Side-chain swaps in a nanobody against a DUF2281 protein

A lone phenylalanine stood out among the helices that formed the site on the target, a bacterial DUF2281 domain-containing protein. All structures and outcomes were computed predictions, and none was confirmed by experiment.

Target: MPDTEEVLRKIFHQLPETQQQTLLDYAEFLSQRYATEAVPVAEYPLDISRPQEESVVKAVRRLSKKYPMLDSKKLFEKTSSFMMRNLIHGEESASLIDEMEVFFEEHYQAYRSERSKD

Starting nanobody: QVQLQESGGGLVQPGGSLRLSCAASGSTSSLWFEGWYRQVPGKERELVATINLNGGSFFADSARGRFTISRGNAKNTVYLQMNNLKPEDTAVYYCWSISWFGFFEETWGQGTQVTVSS

Predicted starting complex, target first:
């Protein structure tokens, strides 16, 4: 199979300049997100308090920080759904944040379950 | 990084109209949501209207029926058309955006004053 790095380089050179910049922007995003994996991931949720008032956007970011062991890429579809329900469909923020807290905790418990298997 | 610049605020008589503009620059290919918040001194920022990449939109009850939100041809400018303005619409209006990158990173403009007075 072709070397992934060589494939990426070939694709980059075939793109127009504007799309080359878009690809670089995405690579920088991934690097910022995943380059910090050199730091050990916490095994337990961090002690981050829920503020009295909070937007759904801030709650998604807070909960992602509270549960760093959970793969945010796998959670993206559901967190995007919460955002749409608030920002486009007008569902109330506090209620949605309550649902998100349950969602993250449930995935944490699933994460713990998988790590305890032999 | 995204930068947002508002324009179009000012003084208007009750029943009048204003059109606010928000120009986005920087890494705009990653924008997902854009919209407008407003803040009366001493109160929390409140959502006025949102628009997503696909043209879906939402309006707070206070704005519904009087305000419209639209995107310019270049996709880097969002407009808030405010009609039948009332004294209670007096506030600082902030352009706001959410990017896909940075796990739903929020960006705020500097704000533009809208004053509706007799």
């Amino acid at each position: 199979m072709p070397d992934t790095e060589e494939v990426l380089r070939k694709i980059f050179h075939q793109l127009p300049e504007t799309q080359q910049q878009t690809l670089l922007d995405y690579a920088e995003f991934l690097s910022q997100r995943y380059a910090t994996e050199a730091v050990p991931v916490a095994e337990y949720p961090l002690d981050i308090s829920r503020p009295q008032e909070e937007s759904v956007v801030k709650a998604v970011r807070r909960l992602s920080k509270k549960y760093p062991m959970l793969d945010s890429k796998k959670l993206f579809e559901k967190t995007s759904s919460f955002m749409m329900r608030n920002l486009i469909h007008g569902e109330e923020s506090a209620s949605l944040i309550d649902e998100m807290e349950v969602f993250f905790e449930e995935h944490y418990q699933a994460y713990r379950s998988e790590r305890s298997k032999d | 990084q995204v930068q947002l610049q508002e324009s179009g605020g000012g003084l208007v008589q009750p029943g009048g109209s204003l059109r606010l503009s928000c120009a986005a620059s920087g890494s705009t290919s990653s924008l997902w949501f854009e919209g407008w918040y407003r803040q009366v001194p001493g109160k929390e920022r409140e959502l006025v209207a949102t628009i997503n990449l696909n043209g879906g939109s939402f309006f707070a009850d206070s704005a519904r029926g009087r305000f419209t939100i639209s995107r310019g041809n270049a996709k880097n400018t969002v407009y808030l058309q405010m009609n039948n303005l009332k004294p209670e619409d007096t506030a600082v209006y902030y352009c706001w955006s959410i990017s896909w990158f940075g796990f739903f990173e929020e960006t705020w403009g500097q704000g533009t004053q809208v004053t509706v007075s007799s």

Residues were numbered sequentially along each chain, not by an antibody scheme. Of the binder's three loops, CDR1 and CDR2 initially lay along target Ser80 to Gly90, while CDR3 covered target Val57 to Ser64 and that phenylalanine, Phe76. Each step changed the binder and was compared with the baseline, the best design up to that point.

Step 1. Swapping Ser29 to Asn in CDR1, with Ile98 to Thr and Phe103 to Glu in CDR3, ranked worse. The variant could not be placed reliably. Ile98 had rested on target Val57 and Met83, and Phe103 on target Val60 and Ser64, so polar replacements probably suited this largely nonpolar surface poorly.

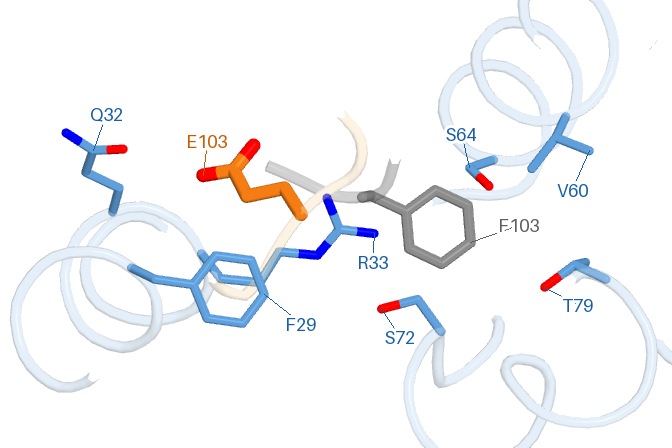
Phe103 (gray) to Glu (orange), with target Val60, Ser64 and their neighbors in blue. Only one of the repeated predictions is pictured each time, with dashes for its possible hydrogen bonds; the discussion ignores those that don't recur across predictions.

Step 2. Ser57 to Thr in CDR2 left the ranking about the same. Both side chains only grazed target Ile88, apparently giving the added methyl group little to do.

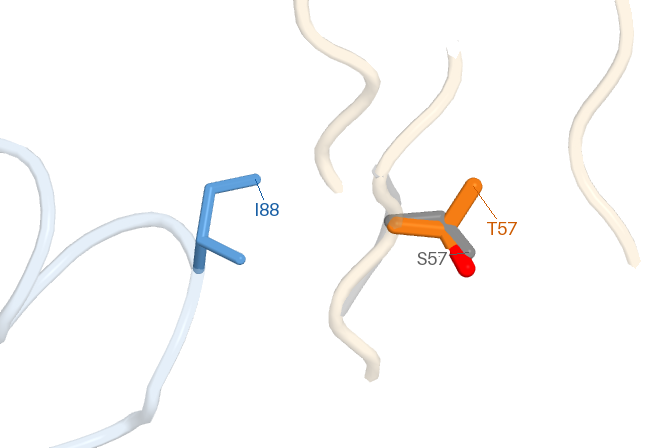
Ser57 to Thr, beside target Ile88.

Step 3. Phe58 to Gly in CDR2, with Ile98 to Leu and Phe104 to Trp in CDR3, ranked better and became the baseline. Trp104 kept target Val60, Phe76 and Met83, reached Thr79 and Ser80, and hydrogen-bonded to Thr79 and, through its backbone, Arg61. Leu98 retained its predecessor's partners, while Gly58 gave up packing against target Ile88 to Gly90. The larger ring, with its NH donor, plausibly helped, although no swap was tested alone.

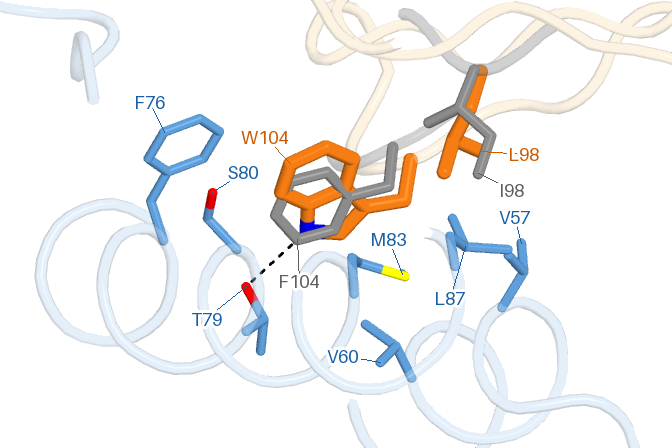
Phe104 to Trp and Ile98 to Leu, with target Val57, Phe76, Thr79 and Met83.

Step 4. With Ser57 to Asp in CDR2 and Gly102 to Trp in CDR3, the design ranked about level and was not kept. Trp102 preserved the backbone hydrogen bond to target Arg61 and reached target Leu8 and Arg9, outside the main site, to no evident benefit.

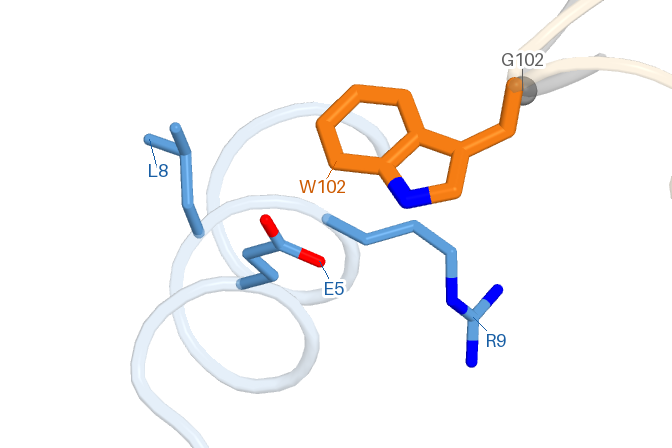
Gly102 to Trp, near target Glu5, Leu8 and Arg9.

Step 5. Asn52 to Tyr in CDR2 ranked better and was carried forward. Both residues lay against target Met84 and Ile88, but an aromatic ring probably covered these hydrophobic side chains more fully than a small amide. Binder Thr50 also gained contact with target Ile88, and binder Trp100 with target Ser72.

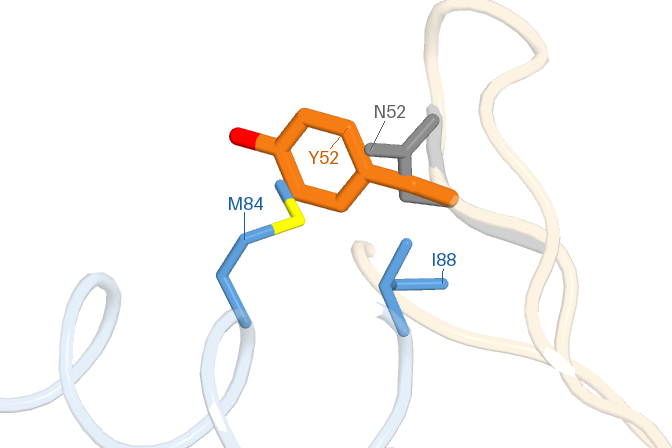
Asn52 to Tyr, with target Met84 and Ile88.

Step 6. After Phe33 to Leu in CDR1, the design ranked far worse. The ring had spanned target Met83, Met84, Leu87 and Ile88, whereas leucine missed both methionines. Hydrophobicity alone seemed insufficient without the ring's reach and its favorable fit against methionine sulfur.

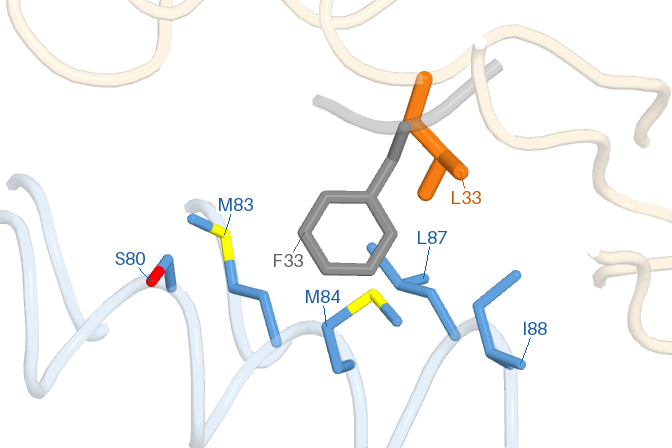
Phe33 to Leu, with target Met83, Met84, Leu87 and Ile88.

Step 7. Trp32 to Leu in CDR1 and Ser57 to Ala in CDR2 made little difference to the ranking, and the baseline stood. Leu32 still met target Phe76, suggesting that this contact needed no large ring. Ala57 stayed at the fringe of target Ile88.

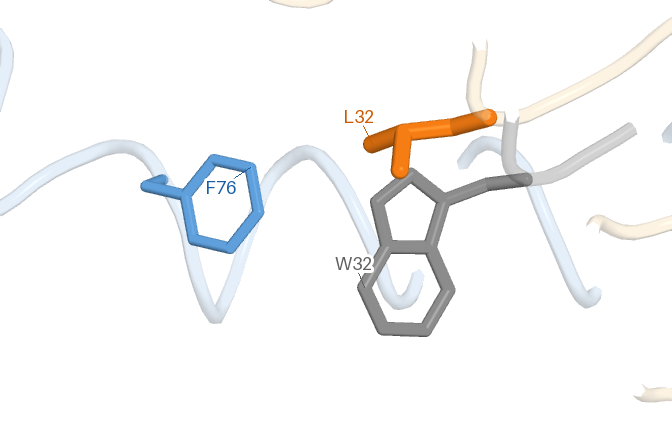
Trp32 to Leu, beside target Phe76.

Step 8. The CDR2 swaps Thr50 to Ser, Ile51 to Ser and Gly58 to Ile together ranked far worse. No dependable placement emerged. Thr50 had hydrogen-bonded to the backbone of target Leu87 and pressed against Leu87 and Ile88. Lost packing, weaker loop support from position 51 or crowding at position 58 could each have contributed.

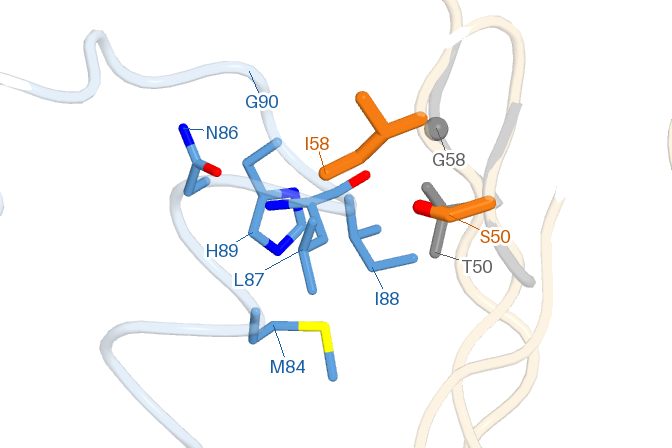
Gly58 to Ile and Thr50 to Ser, near target Leu87 and Ile88.

Step 9. Combining Ser29 to Asn in CDR1 with Trp100 to Val and Glu106 to Asp in CDR3 ranked worse. Val100 kept target Phe76 but lost Ser72, and Asp106 scarcely reached target Val57. Binder position 29 made no consistent contact either way, so the shortened CDR3 side chains were the likelier cause.

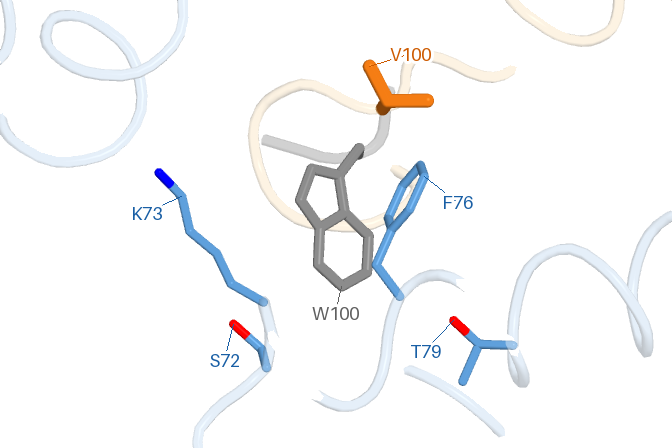
Trp100 to Val, with target Ser72 and Phe76.

Step 10. On its own, Trp100 to Tyr in CDR3 ranked worse. Tyrosine stayed on target Phe76 and hydrogen-bonded to the backbone of target Ser72, where tryptophan had packed. The polar bond apparently did not make up for the broader ring.

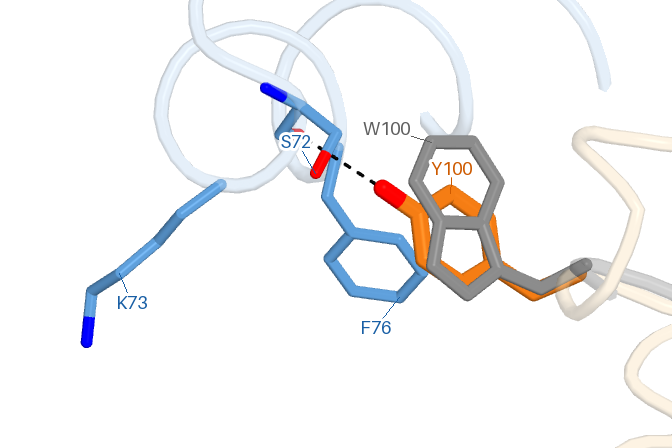
Trp100 to Tyr, with target Ser72, Lys73 and Phe76.

Step 11. The design carrying Gly58 to Leu in CDR2 and Gly102 to Glu in CDR3 ranked worse. Leu58 settled against target Leu87, Ile88 and Gly90, but binder Thr50 lost its packing there, suggesting competition for the same surface. Glu102 kept the backbone bond to target Arg61, and its share in the result was unresolved.

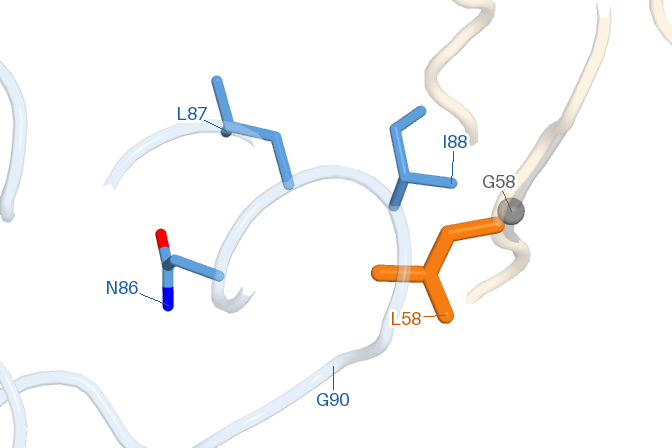
Gly58 to Leu, with target Leu87, Ile88 and Gly90.

Step 12. Trp32 to Leu in CDR1 with Phe101 to Gly in CDR3 roughly tied with the baseline and was set aside. Leu32 again met target Phe76. Phe101 had no lasting target contact in the baseline, which probably made its ring dispensable.

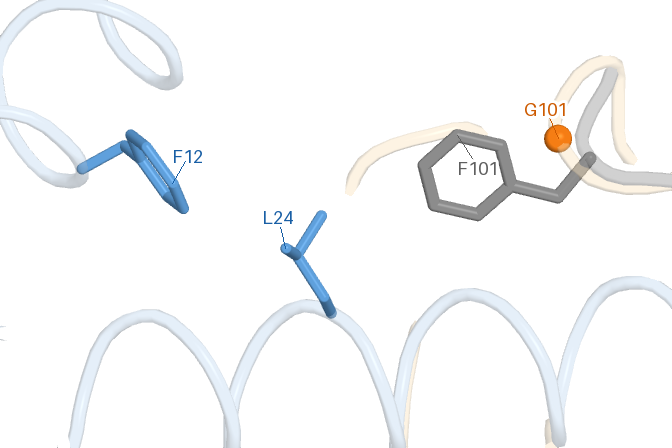
Phe101 to Gly, with target Phe12 and Leu24.

Step 13. Changing Thr50 to Tyr and Tyr52 to Arg in CDR2 ranked far worse. Tyr50 touched target Ile88 but lost both the hydrogen bond and the packing with target Leu87, while Arg52 held only target Met84. Bulk at a close polar contact and charge over a hydrophobic patch were both plausible penalties.

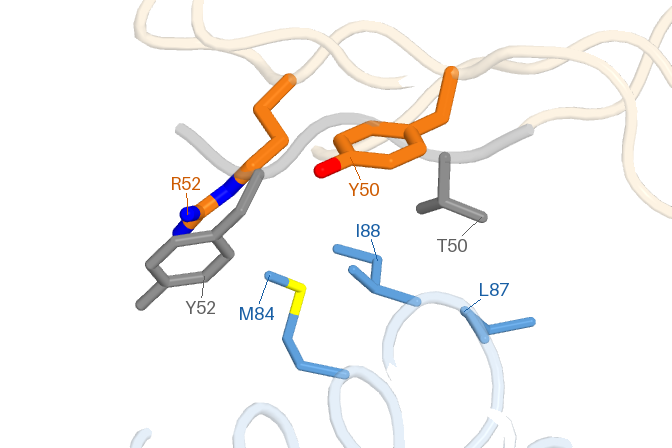
Thr50 to Tyr and Tyr52 to Arg, with target Met84, Leu87 and Ile88.

Step 14. Gly56 to Pro and Ser57 to Lys in CDR2, with Phe103 to Trp in CDR3, ranked worse. The binder shifted on the target, and Pro56 met target Met84. Trp103 exchanged target Val60 and Ser72 for Phe29 and Phe76, and hydrogen-bonded to Ser64. Either the larger ring or the rigid proline may have disturbed the fit.

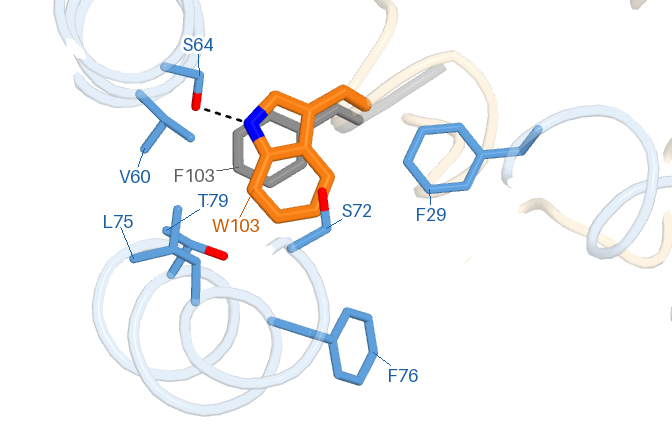
Phe103 to Trp, with target Phe29, Val60, Ser64 and Phe76.

Step 15. With Gly102 to Arg, Glu105 to Asp and Glu106 to Tyr, all in CDR3, the design ranked far worse. Its position on the target was uncertain. Glu105 had formed a salt bridge with target Arg9, and Glu106 had leaned on target Val57. A more positive loop may have been disfavored near target Arg9, Lys58 and Arg61.

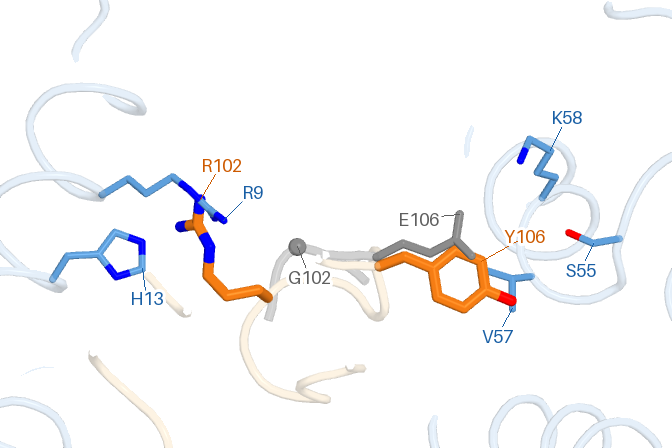
Glu106 to Tyr and Gly102 to Arg, with target Arg9, Val57 and Lys58.

Step 16. Trp32 to Leu in CDR1 with Gly56 to Ile in CDR2 ranked better, giving a new baseline. Ile56 lay against target Ile88, which glycine had only brushed, and Leu32 kept target Phe76. Since designs with Leu32 had ranked level in steps 7 and 12, the added hydrophobic contact was a plausible explanation, though Ile56 was never tested alone.

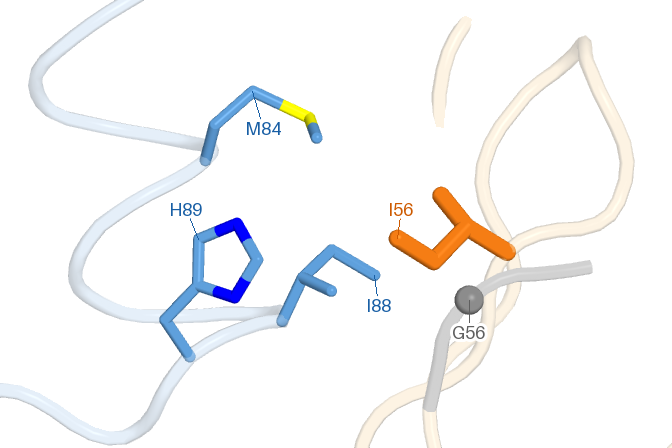
Gly56 to Ile, with target Met84, Ile88 and His89.

Step 17. Leu32 to Lys in CDR1 scarcely moved the ranking and was not adopted. Lysine also rested on target Phe76, presumably through the nonpolar stretch of its side chain.

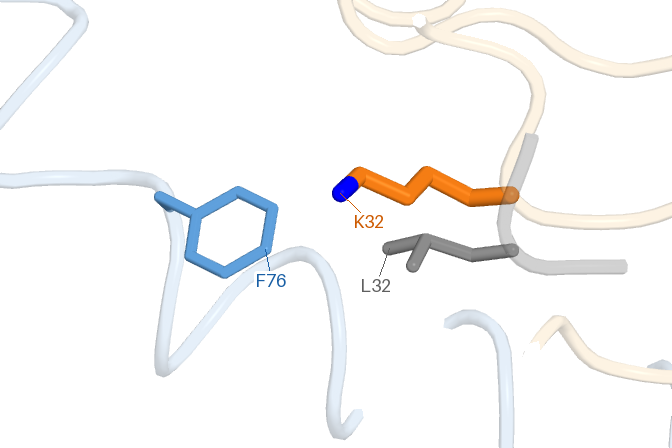
Leu32 to Lys, beside target Phe76.

The best design overall came from step 16 and carried Trp32 to Leu, Asn52 to Tyr, Gly56 to Ile, Phe58 to Gly, Ile98 to Leu and Phe104 to Trp. It ranked far better than the start, and its interface was predicted with moderate confidence.

Final nanobody: QVQLQESGGGLVQPGGSLRLSCAASGSTSSLLFEGWYRQVPGKERELVATIYLNGISGFADSARGRFTISRGNAKNTVYLQMNNLKPEDTAVYYCWSLSWFGFWEETWGQGTQVTVSS

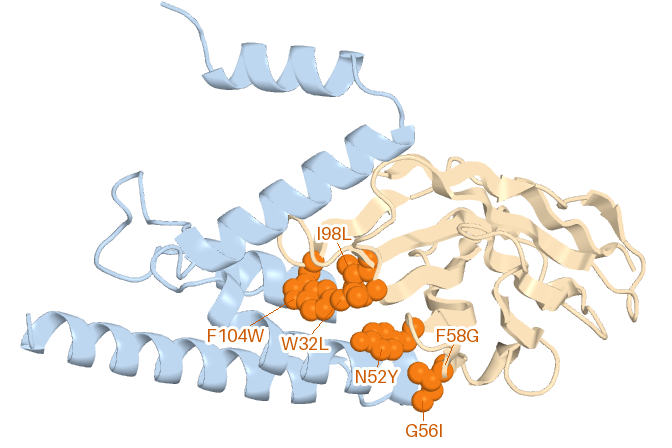
The final complex, with the target pale blue, the binder pale orange and the side chains that differ from the start as orange spheres.

The predictions favored hydrophobic coverage of two adjoining target patches. Over target Met83, Met84, Leu87 and Ile88, the preferred binder had aromatic rings at 33 and 52, an aliphatic side chain at 56 and a small hydrogen-bonding threonine at 50, alongside the untested Trp96. Around target Val57, Val60, Phe76 and Thr79, it had an aliphatic residue at 98, tryptophans at 100 and 104, phenylalanine at 103 and glutamate at 106, with the CDR3 backbone bonded to target Arg61. Binder positions 32, 57 and 101 tolerated change.

The predictions disfavored smaller side chains at binder positions 33 and 100. Less certainly, because the swaps came in groups, they also disfavored bulk at 50 or 58, charge at 52 or 103, and a more positive CDR3. Extra contacts helped little when they lay outside the main site or displaced existing ones.